# Side chains at a minibinder's interface with ribonuclease H

A tryptophan on one helix of ribonuclease H from Methylophaga aminisulfidivorans was the landmark of this site, a broad aromatic ring with lysines close by. The enzyme was the target of an 86-residue helical minibinder. Every structure and effect described here was computed rather than measured.

Target sequence: MKLRTHRHMTKEIIIHTDGACSGNGTDNAQGGWAAILTNDTKQLCISGGVPDTTNQRMELQAAIEGLKAVKNIDTPITLFTDSMYLINGCSKWLEKWKANDWKLSKGKPVKNVDLWQELDTIQSKLTVTYVWVKGHNGDPMNERADRLATKAIGQPNKRQVHTK

Starting binder sequence: DKKELFAFISGLHWMLQELDIKDDGIIEKLFFKYQEVIGDKKEYKKLKKAVKKIAKGFLDEKDYKKLKKVSKKELKENGLEKLYNQ

A model of the two together, with the target as the first chain:
């Protein structure tokens, strides 16, 4: 059977994510997330607003939404983020948290456990490589994701799709 | 060594997470500052000193000693060296 070996099945998907939060650390902080998915033929830009949230939750949300938008689960994914929280969680902490029933050393649930569990469930079905990028490094796609996330602050809590 | 400071910040990040200590965004700022000063020996040295002072502000003496062990583990297990060259 050779029908599954056509050229689009060998290409990677690049995802750039970013989260933003106005008033981070306060009770009414407003957040925004963005993900830009790119392959050799197409680009998909998505974003959304989230009330009463944090920077860390928006970085997680951006990764979750970016990965959920991937339709072909066999295609390798490279996800770029400037969030060391996301990088450390995905590369190392998830393994430790799962081995410890998602508890901190004092027995409390892992912070943002709801989003970490969702991310882990999604990524376990995919082949994802997480790559840390320097903030403000001049990469146009990282900067565009940042602008989309920032503009999403105060917008409805639903996915928005952008044409360009 | 540039890898050692990064591993120390990563180890501090893990310990604050595990101890449920709020850092008010300081850890993310340390990573951003690390990105800015890599390649500048003078600024790197200043950051290294500041990071140690910040860690002592968050951690008692016992936990600060533990950070040293955690940092060595982070240096060995941190795959970020592969990712950092992006």
């Amino acid at each position: 059977m050779k029908l599954r070996t056509h050229r689009h099945m060998t290409k990677e998907i690049i995802i750039h994510t970013d989260g933003a939060c106005s008033g981070n650390g306060t009770d009414n902080a407003q957040g925004g997330w963005a993900a830009i998915l790119t392959n050799d033929t197409k680009q998909l830009c998505i974003s959304g607003g989230v009330p009463d949230t944090t920077n860390q939750r928006m970085e997680l949300q951006a990764a979750i939404e970016g990965l959920k938008a991937v339709k072909n689960i066999d295609t390798p994914i490279t996800l770029f983020t400037d969030s060391m929280y996301l990088i450390n969680g995905c590369s190392k902490w998830l393994e430790k948290w799962k081995a410890n029933d998602w508890k901190l050393s004092k027995g409390k649930p892992v912070k943002n456990v709801d989003l970490w569990q969702e991310l882990d469930t999604i990524q376990s079905k995919l082949t994802v490589t997480y790559v840390w990028v320097k903030g403000h490094n001049g990469d146009p796609m990282n900067e565009r994701a940042d602008r989309l996330a920032t503009k999403a602050i105060g917008q409805p809590n639903k996915r928005q799709v952008h044409t360009k | 060594d540039k890898k050692e400071l990064f591993a120390f910040i990563s180890g501090l990040h893990w310990m604050l997470q595990e101890l449920d200590i709020k850092d008010d965004g300081i850890i993310e700022k340390l990573f951003f500052k690390y990105q800015e000063v890599i390649g500048d020996k003078k600024e790197y040295k200043k950051l290294k000193k500041a990071v140690k002072k910040i860690a002592k502000g968050f951690l008692d003496e016992k936990d600060y000693k533990k950070l040293k062990k955690v940092s060595k583990k982070e240096l060995k297990e941190n795959g970020l060296e592969k990712l950092y060259n992006q």

That tryptophan, the target's Trp93, lay against the binder's first helix. The site extended to Met84, Asn88 and Lys92 in the target's helical region, Trp132 on a strand, and lysine-rich loops. Each candidate was made from the running best, initially the starting design, and compared with it. All mutations were in the binder.

## L80F

The binder's Leu80, in helix 5, had no consistent contact with the target. Replacing it with phenylalanine left the prediction essentially unchanged. The ring found no lasting partner either, so its extra surface apparently went unused, and leucine stayed.

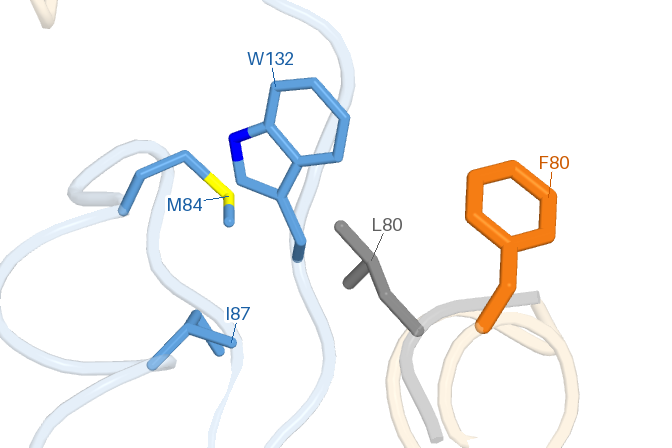
L80F is shown with the target's Met84, Ile87 and Trp132; in the close-ups, the old side chain is gray, the new one orange and target residues blue. Only one of the repeated predictions is pictured each time, with dashes for its possible hydrogen bonds; a bond that most other predictions lack is treated as absent in the text.

## W14Y

In helix 1, the binder's Trp14 rested against the target's Trp93, Lys96 and Trp97. The candidate with tyrosine here came out far behind in the prediction and was dropped. It could not be placed reliably on the target. Tyrosine is aromatic, but its single ring probably covered too little of this patch.

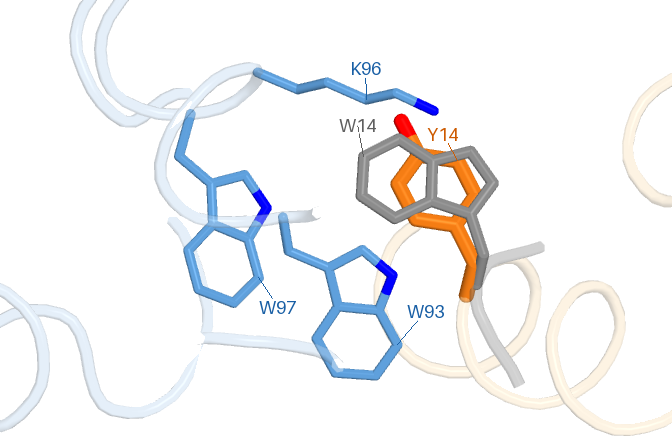
W14Y is shown with the target's Trp93, Lys96 and Trp97.

## W14H

Histidine was tried in place of the same Trp14, the partner of the target's Trp93, Lys96 and Trp97. The calculation strongly disfavored it, and no dependable binding arrangement emerged. Histidine can offer a ring NH as tryptophan does, but it is smaller and more polar, which suggested that broad nonpolar contact mattered more.

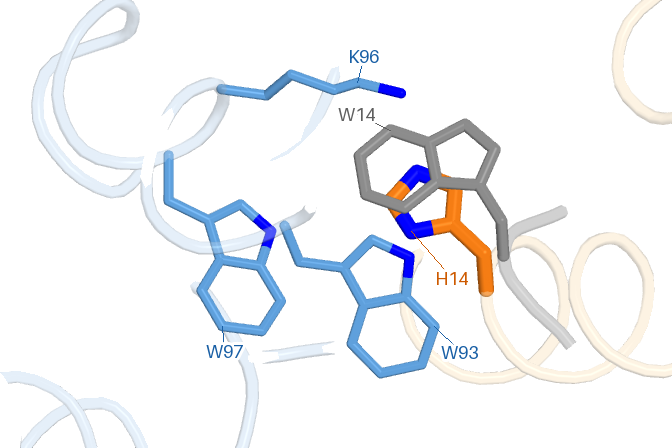
W14H is shown beside the target's Trp93, Lys96 and Trp97.

## W14V

This mutation exchanged Trp14, and its ring contact with the target's Trp93, Lys96 and Trp97, for valine. Binding was predicted to weaken greatly, and the binder's placement was again uncertain. Valine is nonpolar but short, and less comfortable in a helix. Insufficient size was a plausible explanation common to all three replacements, and Trp14 remained.

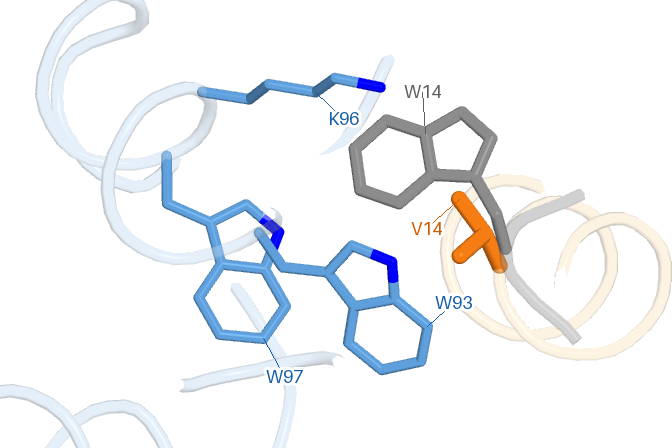
W14V, laid onto the earlier design's pose, is shown with the target's Trp93, Lys96 and Trp97.

## Y84F

The binder's Tyr84, in the terminal loop, made no persistent target contact. Removing its hydroxyl to give phenylalanine had a neutral predicted effect. Phe84 also stayed clear, although the binder's Leu83 gained contact with the target's Ile87. The hydroxyl seemed to contribute little, and the running best was unchanged.

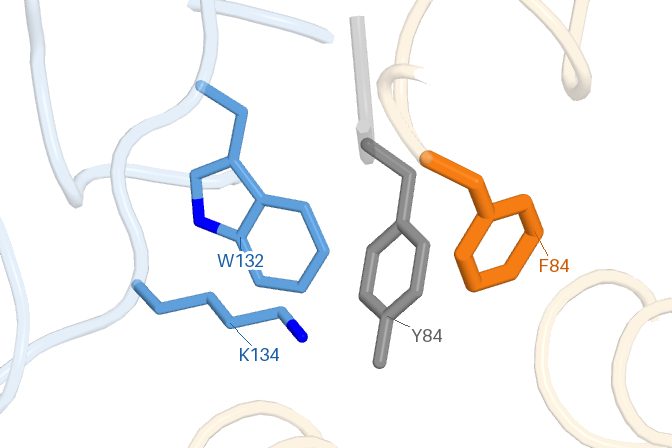
Y84F is shown with the target's Trp132 and Lys134.

## S10N

Ser10, in the binder's first helix, only grazed the target's Asn88. Asparagine in its place was favored by the calculation, and this candidate became the running best. Asn10 formed a hydrogen bond with Asn88. Its amide reaches farther than serine's hydroxyl and can both donate and accept, which probably suited the amide opposite.

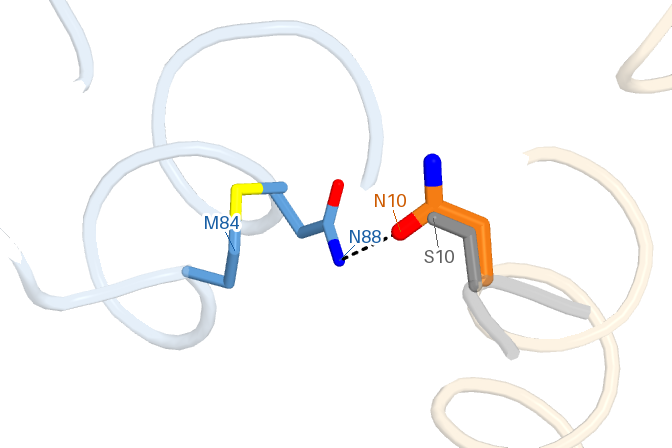
S10N is shown with the target's Met84 and Asn88.

## N10A and E28K

Alanine replaced the binder's Asn10, hydrogen-bonded to the target's Asn88, while lysine replaced Glu28 in helix 2, which brushed the target's Asn55. The predicted effect was strongly negative, and neither mutation was kept. No trustworthy complex was obtained. Alanine could not make the hydrogen bond, and lysine added positive charge toward a lysine-rich site, but the two effects could not be separated.

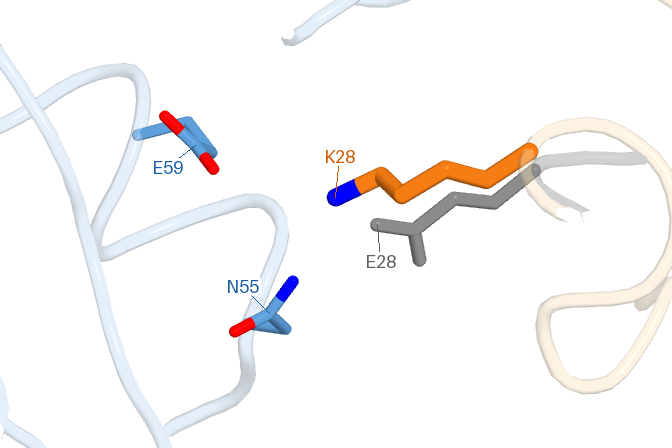
E28K, laid onto the earlier design's pose, is shown with the target's Asn55 and Glu59.

## F31W and Q35A

Both mutations lay in helix 2. The binder's Phe31 leaned on the target's Met84 and Trp132, while Gln35 touched Trp132 and Lys134 and hydrogen-bonded to the backbone of Val133. With tryptophan and alanine in their places, the candidate came out behind in the prediction and was set aside.

Trp31 and Ala35 retained the packing partners, but the backbone hydrogen bond disappeared. Elsewhere, the binder's Phe6 lost contact with Trp132, and its Glu28 gained a hydrogen bond to the target's Asn55. Either the missing amide or the bulkier ring might have been responsible.

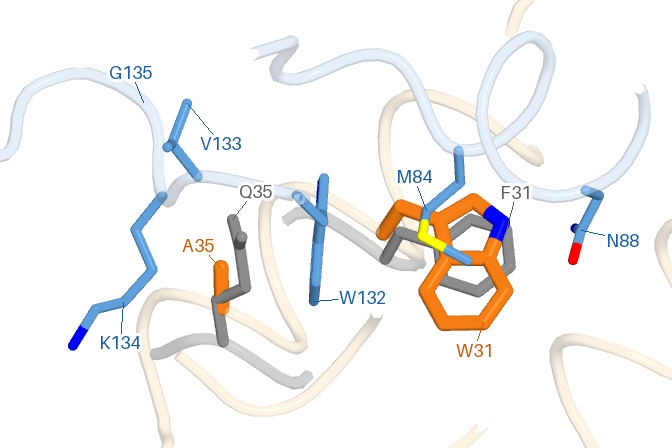
F31W and Q35A are shown with the target's Met84, Asn88, Trp132, Val133, Lys134 and Gly135.

## E18T and E74K

The binder's Glu18, in helix 1, made backbone-mediated hydrogen bonds with the target's Ser105, and Glu74, in helix 4, formed a salt bridge with the target's Lys92. Changing them to threonine and lysine was computed to be highly unfavorable, so both glutamates stayed. The binder had no well-defined position. Threonine may have been too short to reach the loop, and Lys74 may have repelled Lys92; neither was tested alone.

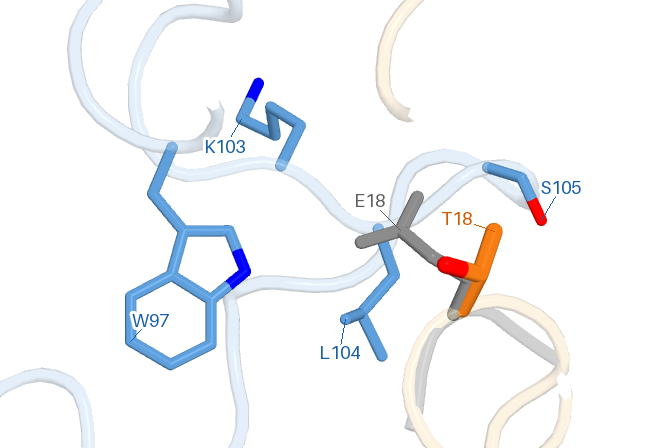
E18T, laid onto the earlier design's pose, is shown with the target's Trp97, Lys103, Leu104 and Ser105.

## K22E

Lys22, in the loop after the binder's first helix, made only glancing contact with the target's Gly25. Reversing its charge with glutamate was predicted to strengthen binding, and K22E joined S10N in the running best. Glu22 formed a salt bridge with the target's Lys111. The likely benefit was an attraction where there had been two positive charges.

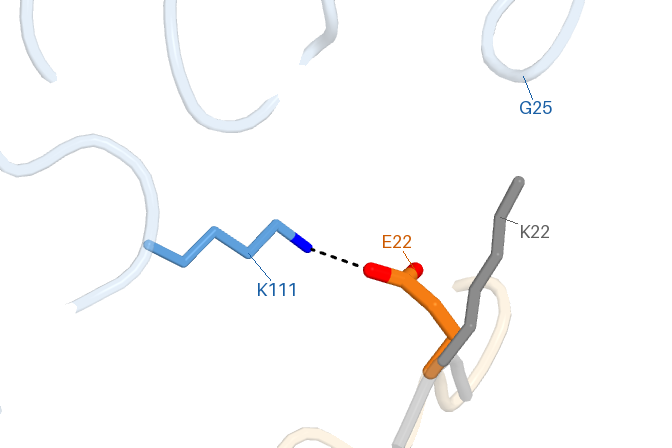
K22E is shown with the target's Gly25 and Lys111.

## E28D and Y84L

In the running best, the binder's Glu28 had no regular partner, while its Tyr84 now lay against the target's Trp132. Aspartate at 28 with leucine at 84 came out level in the prediction and was not adopted. Asp28 skimmed the target's Asn55 and Met84, and Leu84 had no stable contact. The aromatic pairing appeared dispensable, unless the two mutations offset each other.

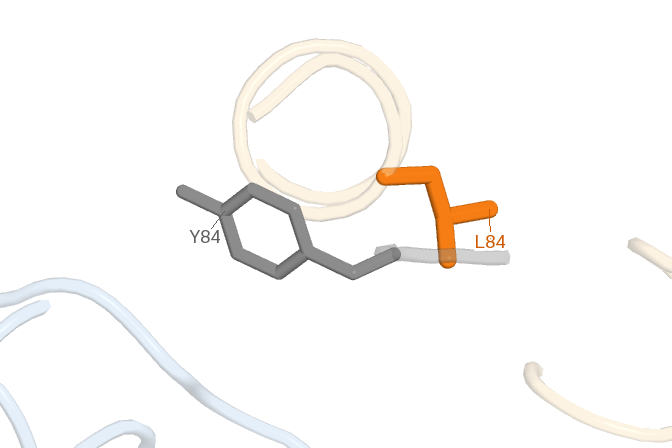
Y84L is shown with the old binder laid onto the new pose and no target residue close enough to draw.

## H13Q

The binder's His13, in helix 1, nestled against the target's Met84, Tyr85 and Trp93 and hydrogen-bonded to Asn88. Glutamine here made no appreciable difference to the calculation, so histidine stayed. Gln13 preserved all but the Met84 contact. The binder's Gln17 gained a hydrogen bond to the backbone of the target's Lys111, while the backbone of Glu18 lost one to Ser105. An amide of similar reach could apparently do histidine's job.

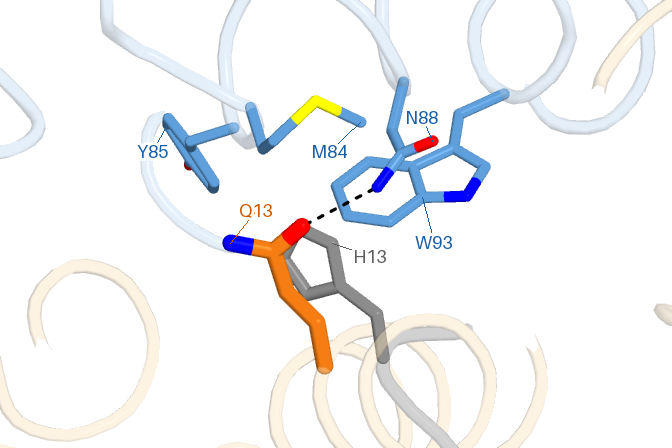
H13Q is shown with the target's Met84, Tyr85, Asn88 and Trp93.

## L83M

Leu83, in the binder's fifth helix, just reached the target's Trp132. Methionine was neither favored nor disfavored by the calculation and was not carried forward. Met83 settled against the target's Ile87, a reasonable nonpolar pairing, but perhaps too peripheral to matter.

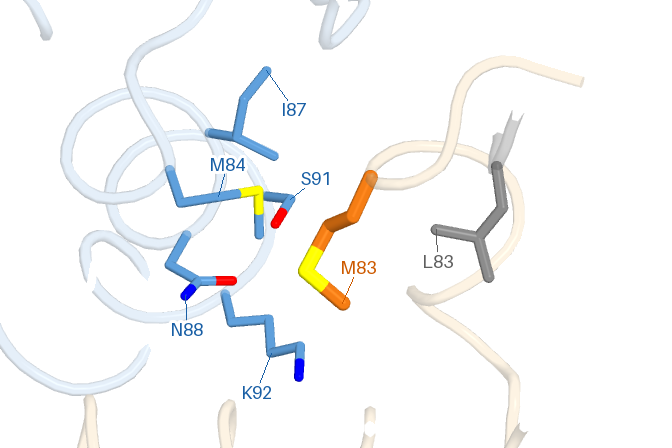
L83M is shown with the old binder laid onto the new pose, alongside the target's Met84, Ile87, Asn88, Ser91 and Lys92.

## N10L and D20V

Leucine replaced the binder's Asn10, the hydrogen-bond partner of the target's Asn88. Valine replaced the loop residue Asp20, which touched the target's Leu104 and formed a salt bridge with Lys108. The candidate fell far behind in the prediction and was discarded. Its docking was too uncertain to interpret. Both mutations removed polar groups with matching partners, a plausible cost, though neither could be blamed individually.

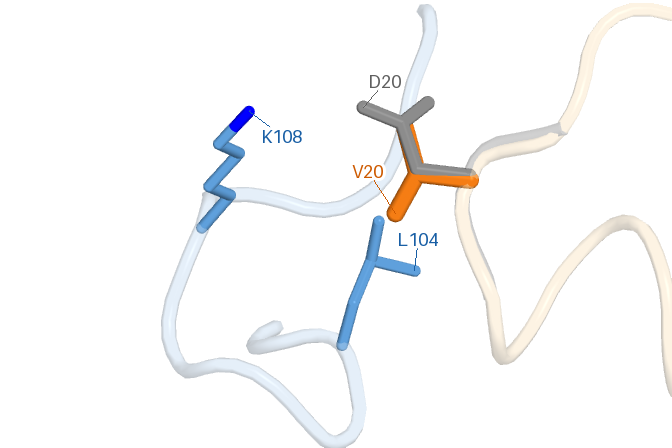
D20V, laid onto the earlier design's pose, is shown with the target's Leu104 and Lys108.

## M15L and F32E

The binder's Met15, in helix 1, had no sustained target contact, and Phe32, in helix 2, lightly touched the target's Asp82 and Gly135. For leucine at 15 with glutamate at 32, the predicted effect was positive, and both entered the running best.

Leu15 remained uninvolved, while Glu32 lay against the target's Lys134. The binder's Asp20 gained a salt bridge with the target's Lys111, and its Leu80 lost a contact with Lys92. An acid may have suited Lys134 better than a loosely engaged ring, but no salt bridge appeared there, and Leu15 could have helped indirectly.

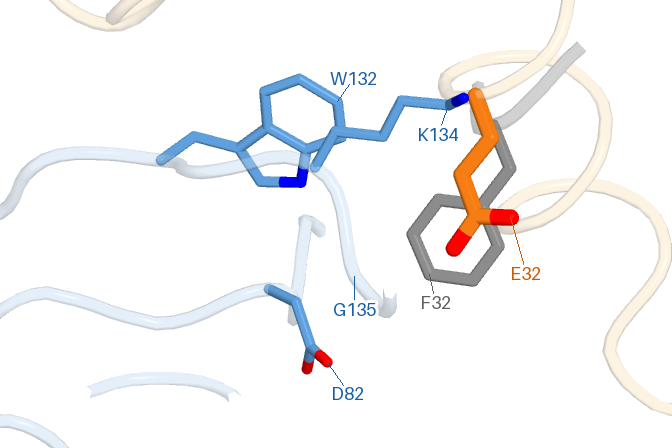
F32E is shown with the target's Asp82, Trp132, Lys134 and Gly135.

## E77D

Glu77, in a binder loop, formed a salt bridge with the target's Lys92. Shortening it to aspartate left predicted binding about the same, and glutamate was retained. Asp77 kept the bridge, although the one between the binder's Asp20 and the target's Lys111 was lost. The flexible Lys92 could presumably reach either acid.

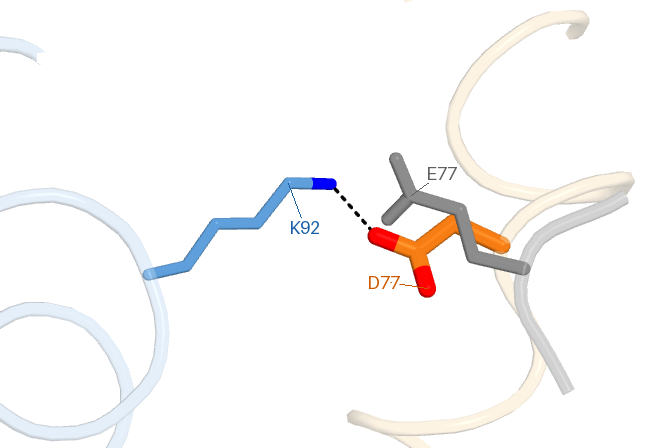
E77D is shown with the target's Lys92.

## The resulting design

The best design overall carried S10N, M15L, K22E and F32E. It came out far ahead of the start in the prediction, with a confidently modelled interface.

Final binder sequence: DKKELFAFINGLHWLLQELDIEDDGIIEKLFEKYQEVIGDKKEYKKLKKAVKKIAKGFLDEKDYKKLKKVSKKELKENGLEKLYNQ

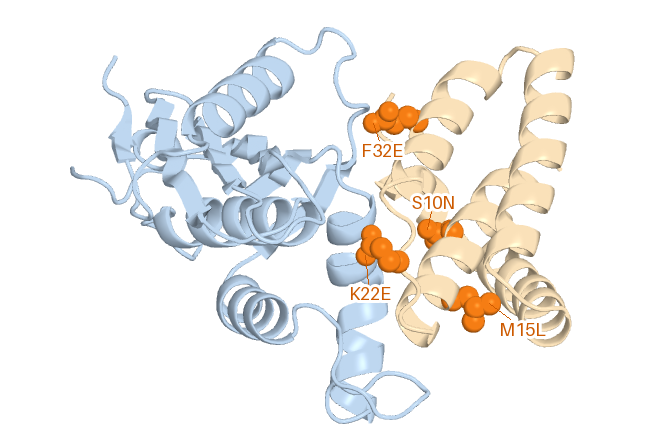
The whole final complex is shown with the target pale blue, the binder pale orange and side chains that differ from the start as orange spheres.

## What this target wanted from a binder

The predictions favored a large aromatic side chain at binder position 14, against the target's Trp93 and Lys96; no smaller residue tried could replace tryptophan. Beside it, they favored polar partners for the target's Asn88: asparagine at 10, and histidine or glutamine at 13. The binder's Phe31 and Gln35 covered the target's Met84 and Trp132, and changing them together was disfavored.

Around this core, the predictions favored acids facing the target's lysines. The clearest evidence was Glu22, opposite Lys111. In the final model, Asp20 also paired with Lys108 and Lys111, Glu32 and Glu36 met Lys134, and Glu74 and Glu77 paired with Lys92, with aspartate serving equally at 77. Glu18 held the backbone of the target's Ser105.

Nonpolar swaps at binder positions 80, 83 and 84 offered no predicted gain. The calculations argued against shrinking Trp14 and, on the less direct evidence of paired mutations, against stripping polar groups from their partners or adding positive charge toward this lysine-rich surface.